Scientist: The target is a DUF3853 family protein from Flavobacteriales: MKKIDPQTPIWKLTVEEFLEIAKSLGLESRYEYGLKGLAKVLGCSVSKASEIKSTGILDEAIIQKGKIIIIDKQKVLELLAGK

The starting minibinder is: SLAERQERLEDFLFMLSHQLAGSGQPRRVIERIVREIRELSRRDGFVTVAEAKRIVRRVIREDAEAAAQ

Predicted starting complex, target first:
């Protein structure tokens, strides 16, 4: 388990380190992050997840700011169910 | 650079905002946390993990106390 020095400036944190901090605060996530996180939700490769995202079918479930991709897990599953 | 640090700070706040919302925190709490972290960053040039965690915990606690009045 990764330990993060509490004196680390927050601007230096990676997404992975941010998620460890959030977990330590008890902020349970309904979200996944990045294409790796999307692949996890979809149960496919990162390459396939990127392809699916590029179609735009998941846009309502995805919040993107620059390189940051936030995925609403439940919304992805709803959109794929077609309902 | 200073611009890169600011962009990374905003990325952190963006992710934190969504994590807080996903855990059920109301918008007023999220906005106050974000504002306080920004203010501290402006004042001191950076915010540590310890300071950010302290702000998050304190604001949540204070909001819960205010709601009990």
């Amino acid at each position: 388990m990764k330990k993060i020095d509490p004196q680390t400036p927050i601007w230096k944190l990676t997404v992975e380190e941010f998620l460890e901090i959030a977990k330590s605060l008890g902020l349970e996530s309904r979200y996944e992050y990045g294409l790796k996180g999307l692949a996890k939700v979809l149960g496919c490769s990162v390459s396939k997840a990127s392809e699916i995202k590029s179609t735009g079918i998941l846009d309502e479930a995805i919040i993107q700011k620059g390189k940051i991709i936030i995925i609403d897990k439940q919304k992805v599953l709803e959109l794929l169910a077609g309902k | 650079s200073l611009a890169e640090r600011q962009e990374r700070l905003e990325d952190f706040l963006f992710m934190l905002s969504h994590q807080l919302a996903g855990s059920g925190q109301p918008r007023r709490v999220i906005e106050r946390i974000v504002r306080e972290i920004r203010e501290l960053s402006r004042r001191d040039g950076f915010v540590t993990v310890a300071e950010a965690k302290r702000i998050v915990r304190r604001v949540i606690r204070e909001d819960a106390e205010a709601a009990a009045q």

Colleague: Every structure and outcome here comes from computational prediction, not from an assay.

Scientist: Estimate whether the binder substitutions Q25I, L40K and V59A improve, impair or maintain binding.

Colleague: They likely impair it severely. None of these positions originally has a steady target contact. The new loop residue Ile25 reaches target Leu27 and Glu28, but the pose shifts, and the binder's first helix gains some contacts while losing others with target Ile10, Leu13 and Phe18. The starting design remains our template.

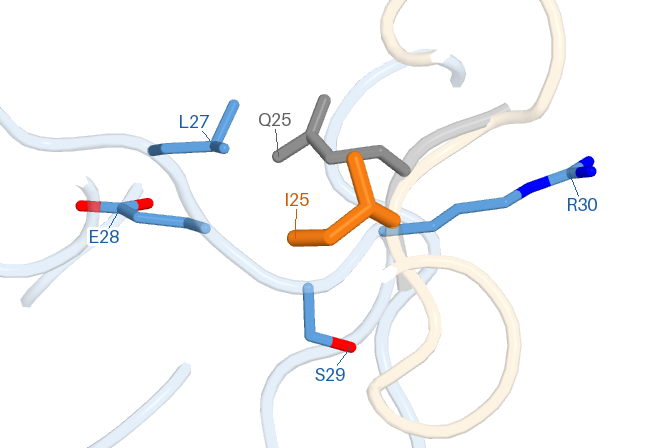
Q25I near target Leu27 and Glu28, with the old binder laid onto the new pose, the old side chain gray, the new one orange and target residues blue. Throughout, dashed lines are the polar contacts of just the one model drawn; the text follows the consensus of the predictions, so the two can differ.

Scientist: How would binding shift if the binder took on F12M, F14Y and V49S?

Colleague: It would probably not shift. Met12 keeps the contacts with target Ile10, Leu13 and Phe18, while Tyr14 loses only target Ile63. Ser49 gives up valine's packing but hydrogen-bonds to the backbone of target Asp5 and Pro6, which may compensate. The template stays.

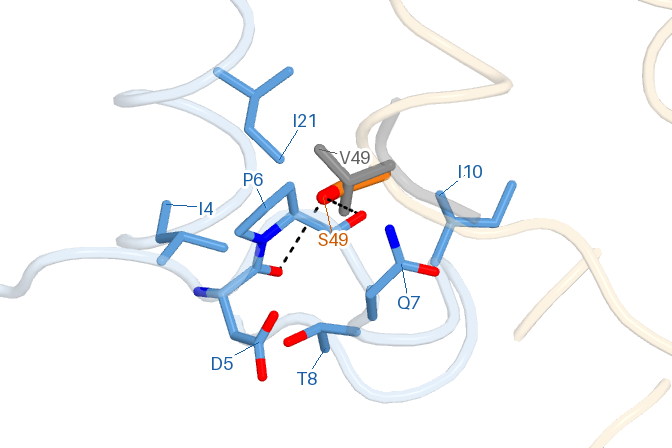
V49S beside target Asp5, Pro6 and Thr8.

Scientist: With D11E, H18T and F46V, does the binder become less sticky toward the target?

Colleague: No, it is predicted to be about equally sticky. Position 11 loses its salt bridge to target Lys65 but stays against Ile68. Thr18 keeps target Tyr31 and Ile70 while losing Ile63, and Val46 still meets target Pro9. These losses seem tolerable together, but nothing is carried forward.

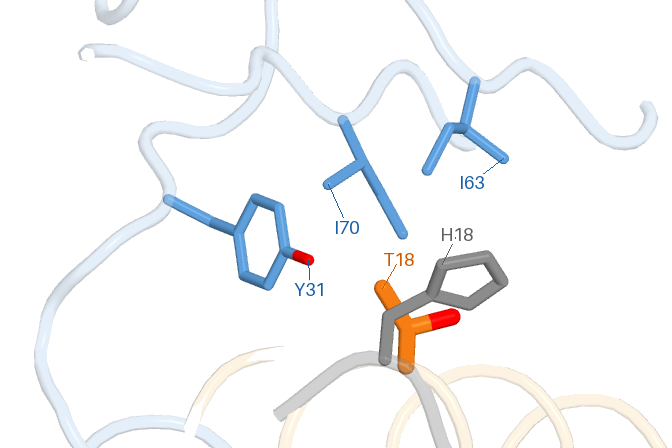
H18T facing target Tyr31, Ile63 and Ile70.

Scientist: Is the H18V, S23A, L40K variant a stronger binder?

Colleague: Yes, it is predicted to be stronger, and it becomes the template. Val18 meets target Tyr31, Ile63 and Ile70 as histidine does, and a nonpolar side chain may suit that greasy patch better. Ala23 eases away from target Leu27, Lys40 has no steady target contact, and binder Arg57 gains a hydrogen bond to the backbone of target Ser24. No single substitution can take the credit.

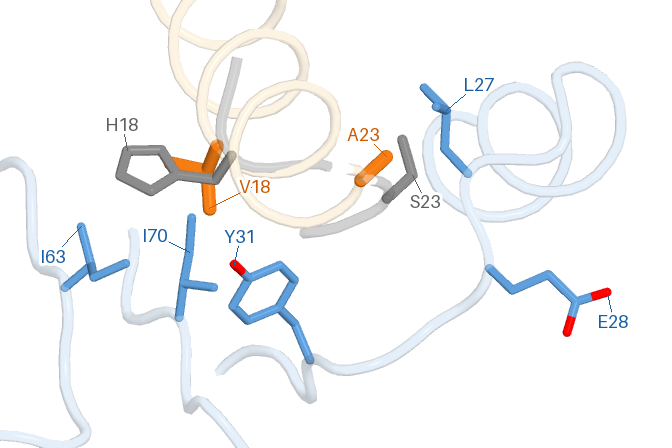
H18V and S23A with target Leu27, Tyr31, Ile63 and Ile70.

Scientist: True or false: the V18H, I33V, F46L variant would outperform the new template.

Colleague: False, it is expected to underperform. The restored His18 misses target Ile63, and Leu46 leaves target Pro9, only grazing Trp11. Binder Arg57 loses its new hydrogen bond, and position 33 stays off the interface. This fits a preference for valine at 18, without isolating it.

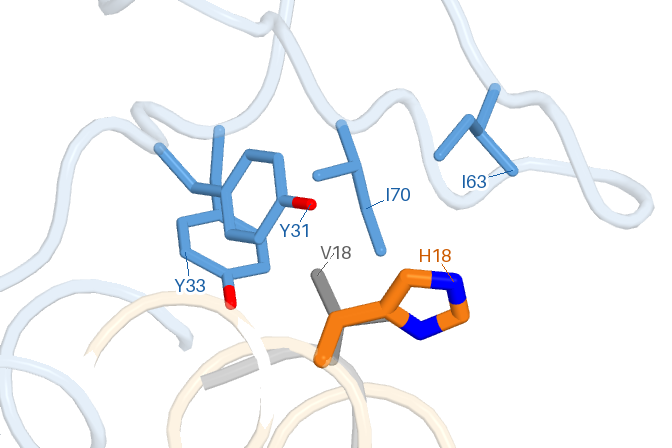
V18H near target Tyr31, Ile63 and Ile70.

Scientist: Predict the effect of Q19K, L20I and V49F on complex formation.

Colleague: It is predicted to be strongly disfavoured, and the binder cannot be placed reliably, so there are no new contacts to read. In the template, Gln19 hydrogen-bonds to target Tyr33, Leu20 rests on target Leu27, and Val49 nestles among target Pro6, Thr8, Leu13 and Ile21. A charge at 19 or a bulky ring at 49 may fit poorly.

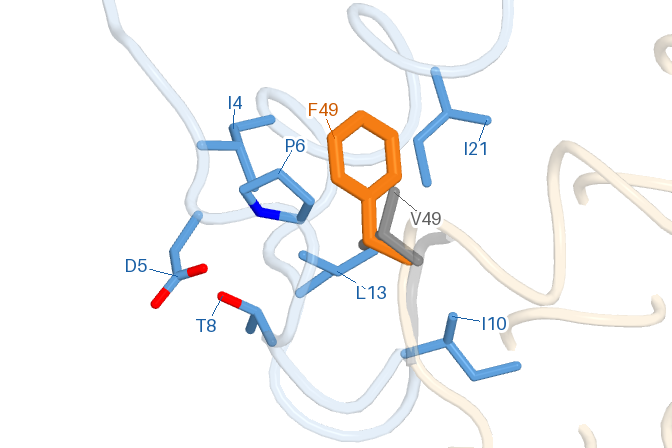
V49F with target Pro6, Thr8, Leu13 and Ile21.

Scientist: Would R5L, F14L and A23I improve, impair or maintain binding?

Colleague: They likely impair it. Phe14 spans target Ile63, Lys65, Ile68 and Ile70, whereas Leu14 reaches only Lys65, suggesting that these strands need a broad ring. Binder Gln19 also loses its hydrogen bond to target Tyr33. Leu5 keeps target Trp11 and Ile23 settles against target Leu27, apparently without making up the difference.

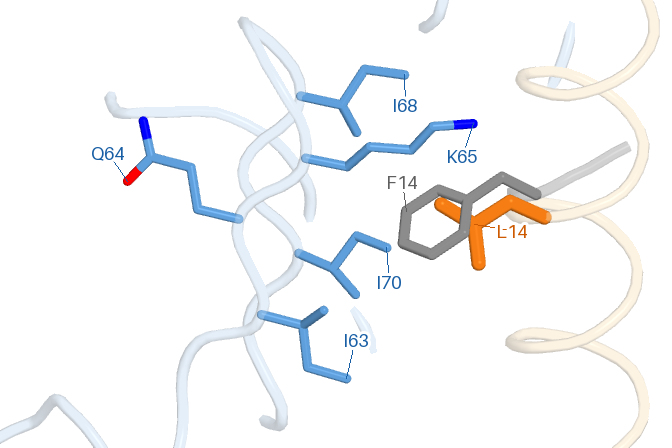
F14L beside target Ile63, Lys65, Ile68 and Ile70.

Scientist: How would binding shift with F14R, L16Y and V56W?

Colleague: It would likely weaken drastically, and no dependable arrangement of the complex emerges. Arg14 puts a charge where the template covers the target's strand isoleucines. Tyr16 and Trp56 enlarge side chains that lie against target Phe18 and Leu25, respectively. Misplaced charge and crowding are plausible causes, but remain guesses.

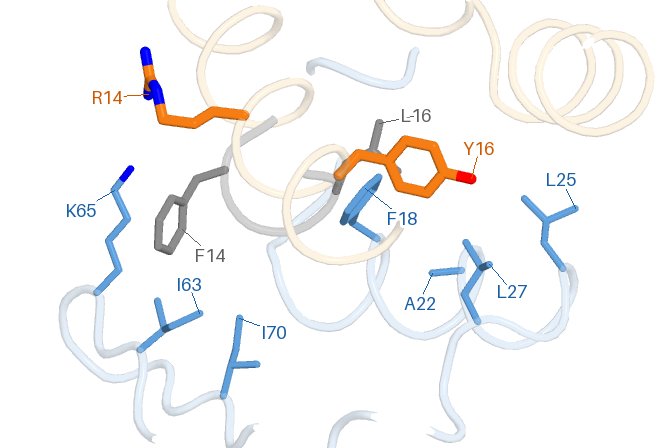
F14R and L16Y with target Phe18, Ile63, Lys65 and Ile70.

Scientist: Do R5S, D11S and F46Y make the binder less sticky?

Colleague: Yes, it is modelled as less sticky. Ser5 still touches target Trp11, but Ser11 loses the salt bridge to target Lys65 and most of its contact with Ile68, and Tyr46 leaves target Pro9. Since the earlier Glu11 variant tolerates losing that bridge, the lost packing seems the likelier cause.

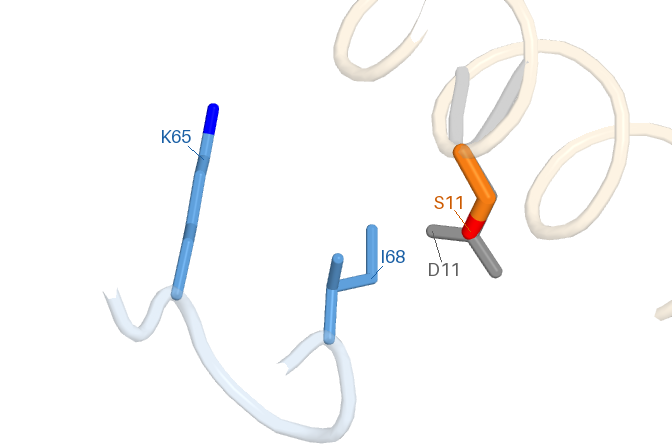
D11S next to target Lys65 and Ile68.

Scientist: Is the D11E, Q19H, V47T variant a stronger binder?

Colleague: Yes, it is predicted to be stronger, and all three substitutions join the template. Like glutamine, His19 touches target Phe18 and hydrogen-bonds to Tyr33. It trades packing against target Ala22 and Leu27 for Tyr31 and Tyr33, and adds hydrogen bonds to target Ser29 and the Leu27 backbone. A polar ring may suit this partly aromatic, partly polar site, though its effect is not isolated. Glu11 keeps target Ile68 without the salt bridge, and Thr47 preserves the backbone hydrogen bond with target Ile10.

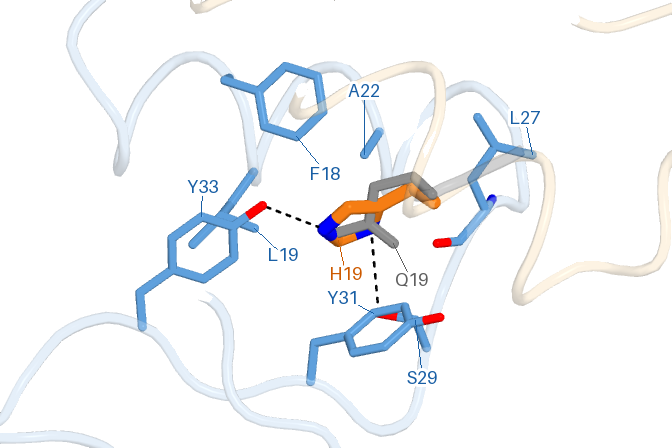
Q19H among target Phe18, Leu27, Ser29, Tyr31 and Tyr33.

Scientist: True or false: the M15F, K53Q, R57L variant would outperform this template.

Colleague: False, it is expected to fall far short. Phe15 adds target Val15 and Ile70 to methionine's partners, Phe18, Tyr33 and Ile68, while Gln53 and Leu57 retain the old contacts around target Leu25. However, binder Phe14 loses target Gln64, and binder Val18 loses target Ile63 and its backbone hydrogen bond to Tyr31. The rigid ring may gain contacts by displacing its neighbours.

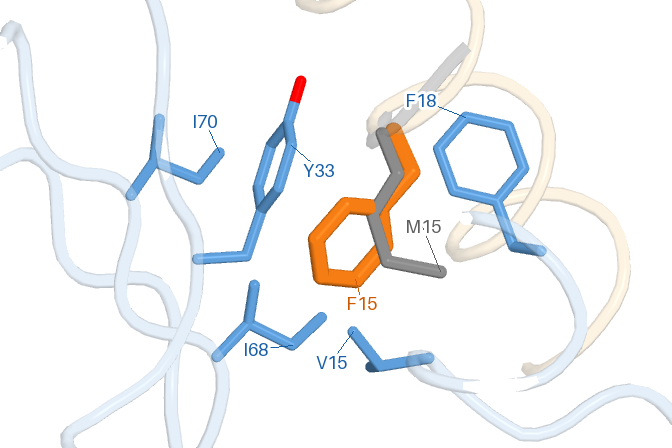
M15F among target Val15, Phe18, Tyr33, Ile68 and Ile70.

Scientist: Predict what R5F, M15V and V18N do to complex formation.

Colleague: It is predicted to be heavily disfavoured. Phe5 stays on target Trp11, but the shorter Val15 no longer reaches target Tyr33. Asn18 loses target Ile63 and the backbone hydrogen bond to Tyr31. Reduced reach at 15 and a polar amide on a hydrophobic patch could both contribute.

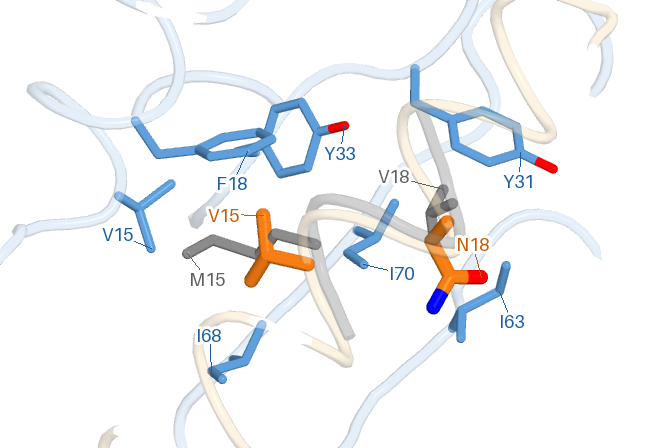
M15V and V18N with target Tyr31, Tyr33, Ile63 and Ile68.

Scientist: Estimate whether M15R, F46K and T47V improve, impair or maintain binding.

Colleague: They likely impair it. Arg15 keeps target Phe18 and Tyr33 but loses Ile68, and Lys46 only brushes target Pro9. Val47 holds target Ile10 just as threonine does. The charged side chains are probably poor replacements on these largely nonpolar surfaces.

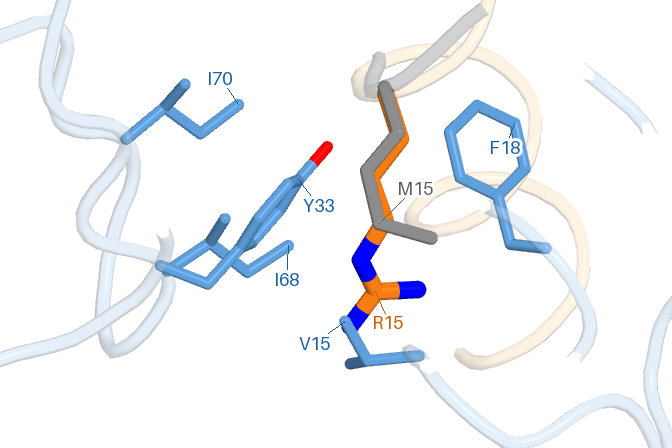
M15R near target Phe18, Tyr33 and Ile68.

Scientist: How would binding shift if the binder took on F12V, L16Q and V49P?

Colleague: It would likely weaken sharply. Val12 keeps target Ile10 but loses Leu13 and Phe18, which phenylalanine and methionine both reach. Gln16 sets a polar group against target Phe18. Pro49, which has no backbone NH to donate, loses the hydrogen bonds with target Pro6 and Thr8. The tolerated Ser49 variant stays bonded to that loop, so those bonds may matter more than valine's packing.

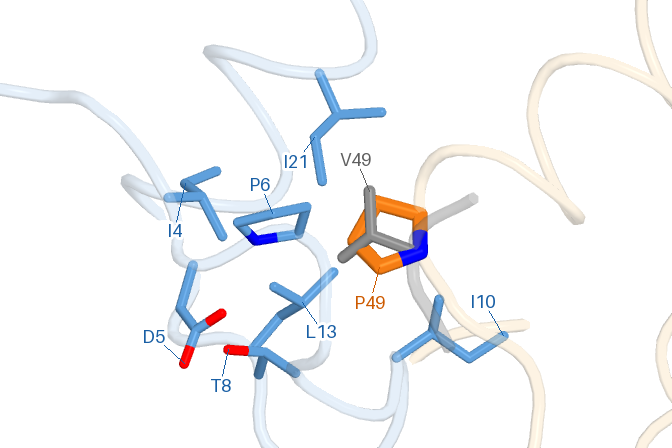
V49P beside target Pro6, Thr8, Ile10 and Ile21.

Scientist: With E11D, L16N and R57H, does the binder become less sticky?

Colleague: Yes, it is predicted to be much less sticky, and the contacts do not explain why. Asp11 regains the salt bridge to target Lys65, Asn16 still touches target Phe18, and His57 still touches target Leu25. As with Gln16, replacing leucine with an amide may cost hydrophobic burial, and asparagine is also a poor helix former.

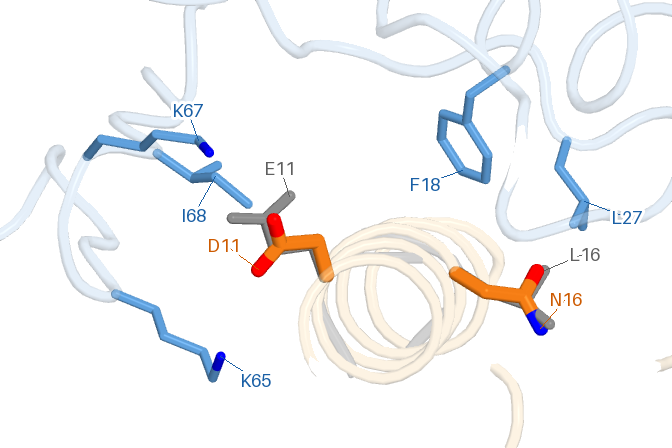
E11D and L16N with target Phe18, Lys65 and Ile68.

Scientist: Is the E10W, F12D, H19F variant a stronger binder?

Colleague: No, it is computed to be far weaker. Asp12 loses target Ile10 and Leu13 and leaves a carboxylate beside target Phe18. Phe19 finds new nonpolar partners, including target Leu19 and Ile70, but cannot form histidine's hydrogen bonds to target Leu27, Ser29 and Tyr33. Either change could be costly. Position 10 gives up only a glancing contact with target Lys65.

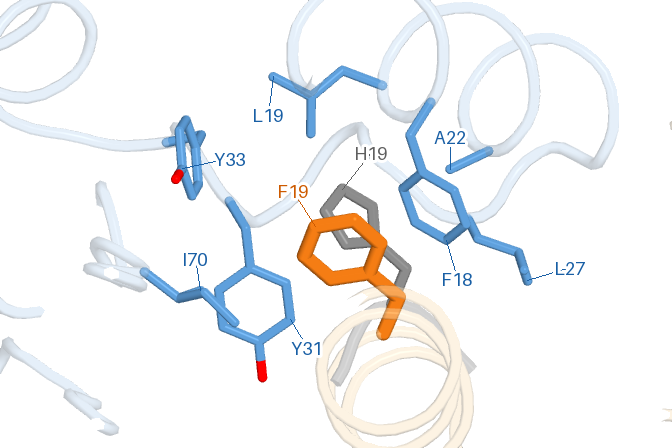
H19F among target Phe18, Leu19, Leu27, Tyr31 and Tyr33.

Scientist: True or false: the E11D, F14V, R57M variant would outperform the template.

Colleague: False, it is expected to underperform badly. Val14 keeps only target Lys65, leaving Ile63, Gln64, Ile68 and Ile70. That echoes Leu14 and again suggests the need for an aromatic ring. Asp11 stays on target Ile68 without a salt bridge this time, and Met57 stays on target Leu25.

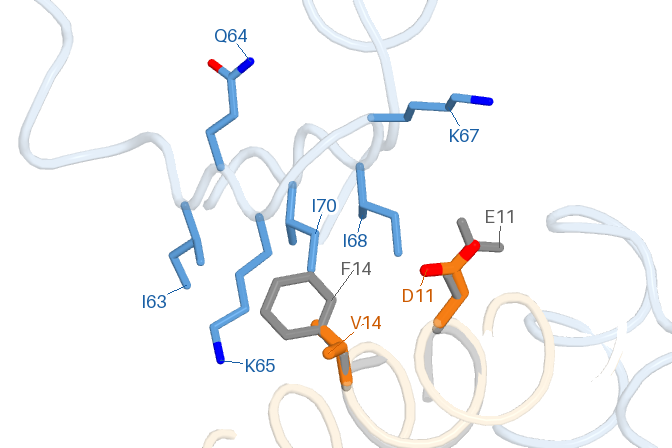
F14V and E11D beside target Ile63, Lys65, Ile68 and Ile70.

Scientist: Predict the effect of E10A, H19Q and V56I on complex formation.

Colleague: It is predicted to be strongly disfavoured. Gln19 keeps target Phe18 and the hydrogen bond to Tyr33, but loses the packing against both target tyrosines and the bonds to Ser29 and the Leu27 backbone. Ala10 drops a faint contact with target Lys65, and Ile56 still meets target Leu25. This supports histidine at 19, although the other substitutions may share the blame.

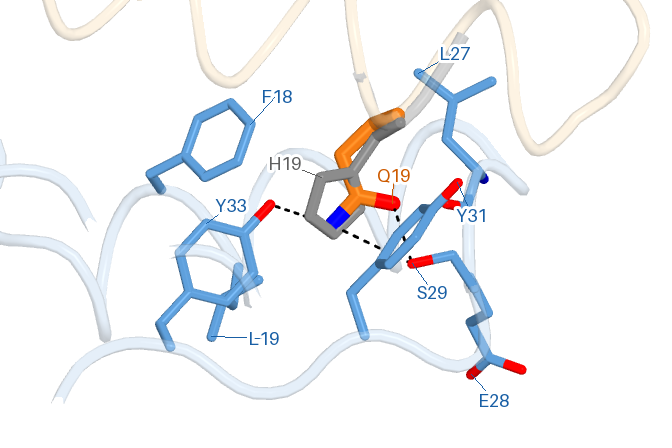
H19Q near target Phe18, Leu27, Ser29, Tyr31 and Tyr33.

Scientist: Which design comes out best overall?

Colleague: The template carrying D11E, H18V, Q19H, S23A, L40K and V47T. It is predicted to bind far better than the start, with a confidently modelled interface. Its sequence is: SLAERQERLEEFLFMLSVHLAGAGQPRRVIERIVREIREKSRRDGFTTVAEAKRIVRRVIREDAEAAAQ

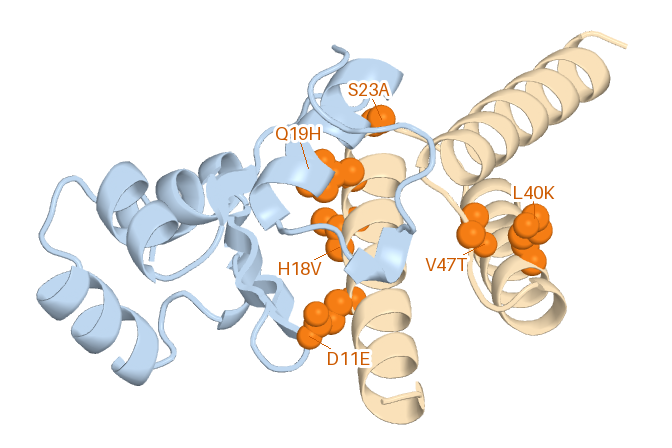
The whole final complex, with the target pale blue, the binder pale orange and the side chains that differ from the start as orange spheres.

Scientist: What does this target want from a binder?

Colleague: The substitutions come in groups, so each preference is an inference. The predictions favour a largely hydrophobic face on the binder's first helix: phenylalanine or methionine at 12 to span target Ile10, Leu13 and Phe18, an aromatic ring at 14 over the target's strand isoleucines, flexible methionine at 15, leucine at 16 and valine at 18. At 19 they favour histidine, which combines ring packing with hydrogen bonds to target Ser29, Tyr33 and the Leu27 backbone.

They also favour backbone hydrogen bonds from binder positions 47, 49 and 50 to target Ile10, Thr8 and Pro6, with phenylalanine or valine at 46 against target Pro9. Binder positions 53, 56 and 57 cover target Leu25, though their preferences are less clear, and the salt bridge to target Lys65 appears dispensable.

The predictions argue against charges at 12, 14 or 15, amides at 16 or 18, small side chains at 12 or 14, a ring at 15, and proline or phenylalanine at 49. They do not reward extra contacts that come at the expense of existing ones.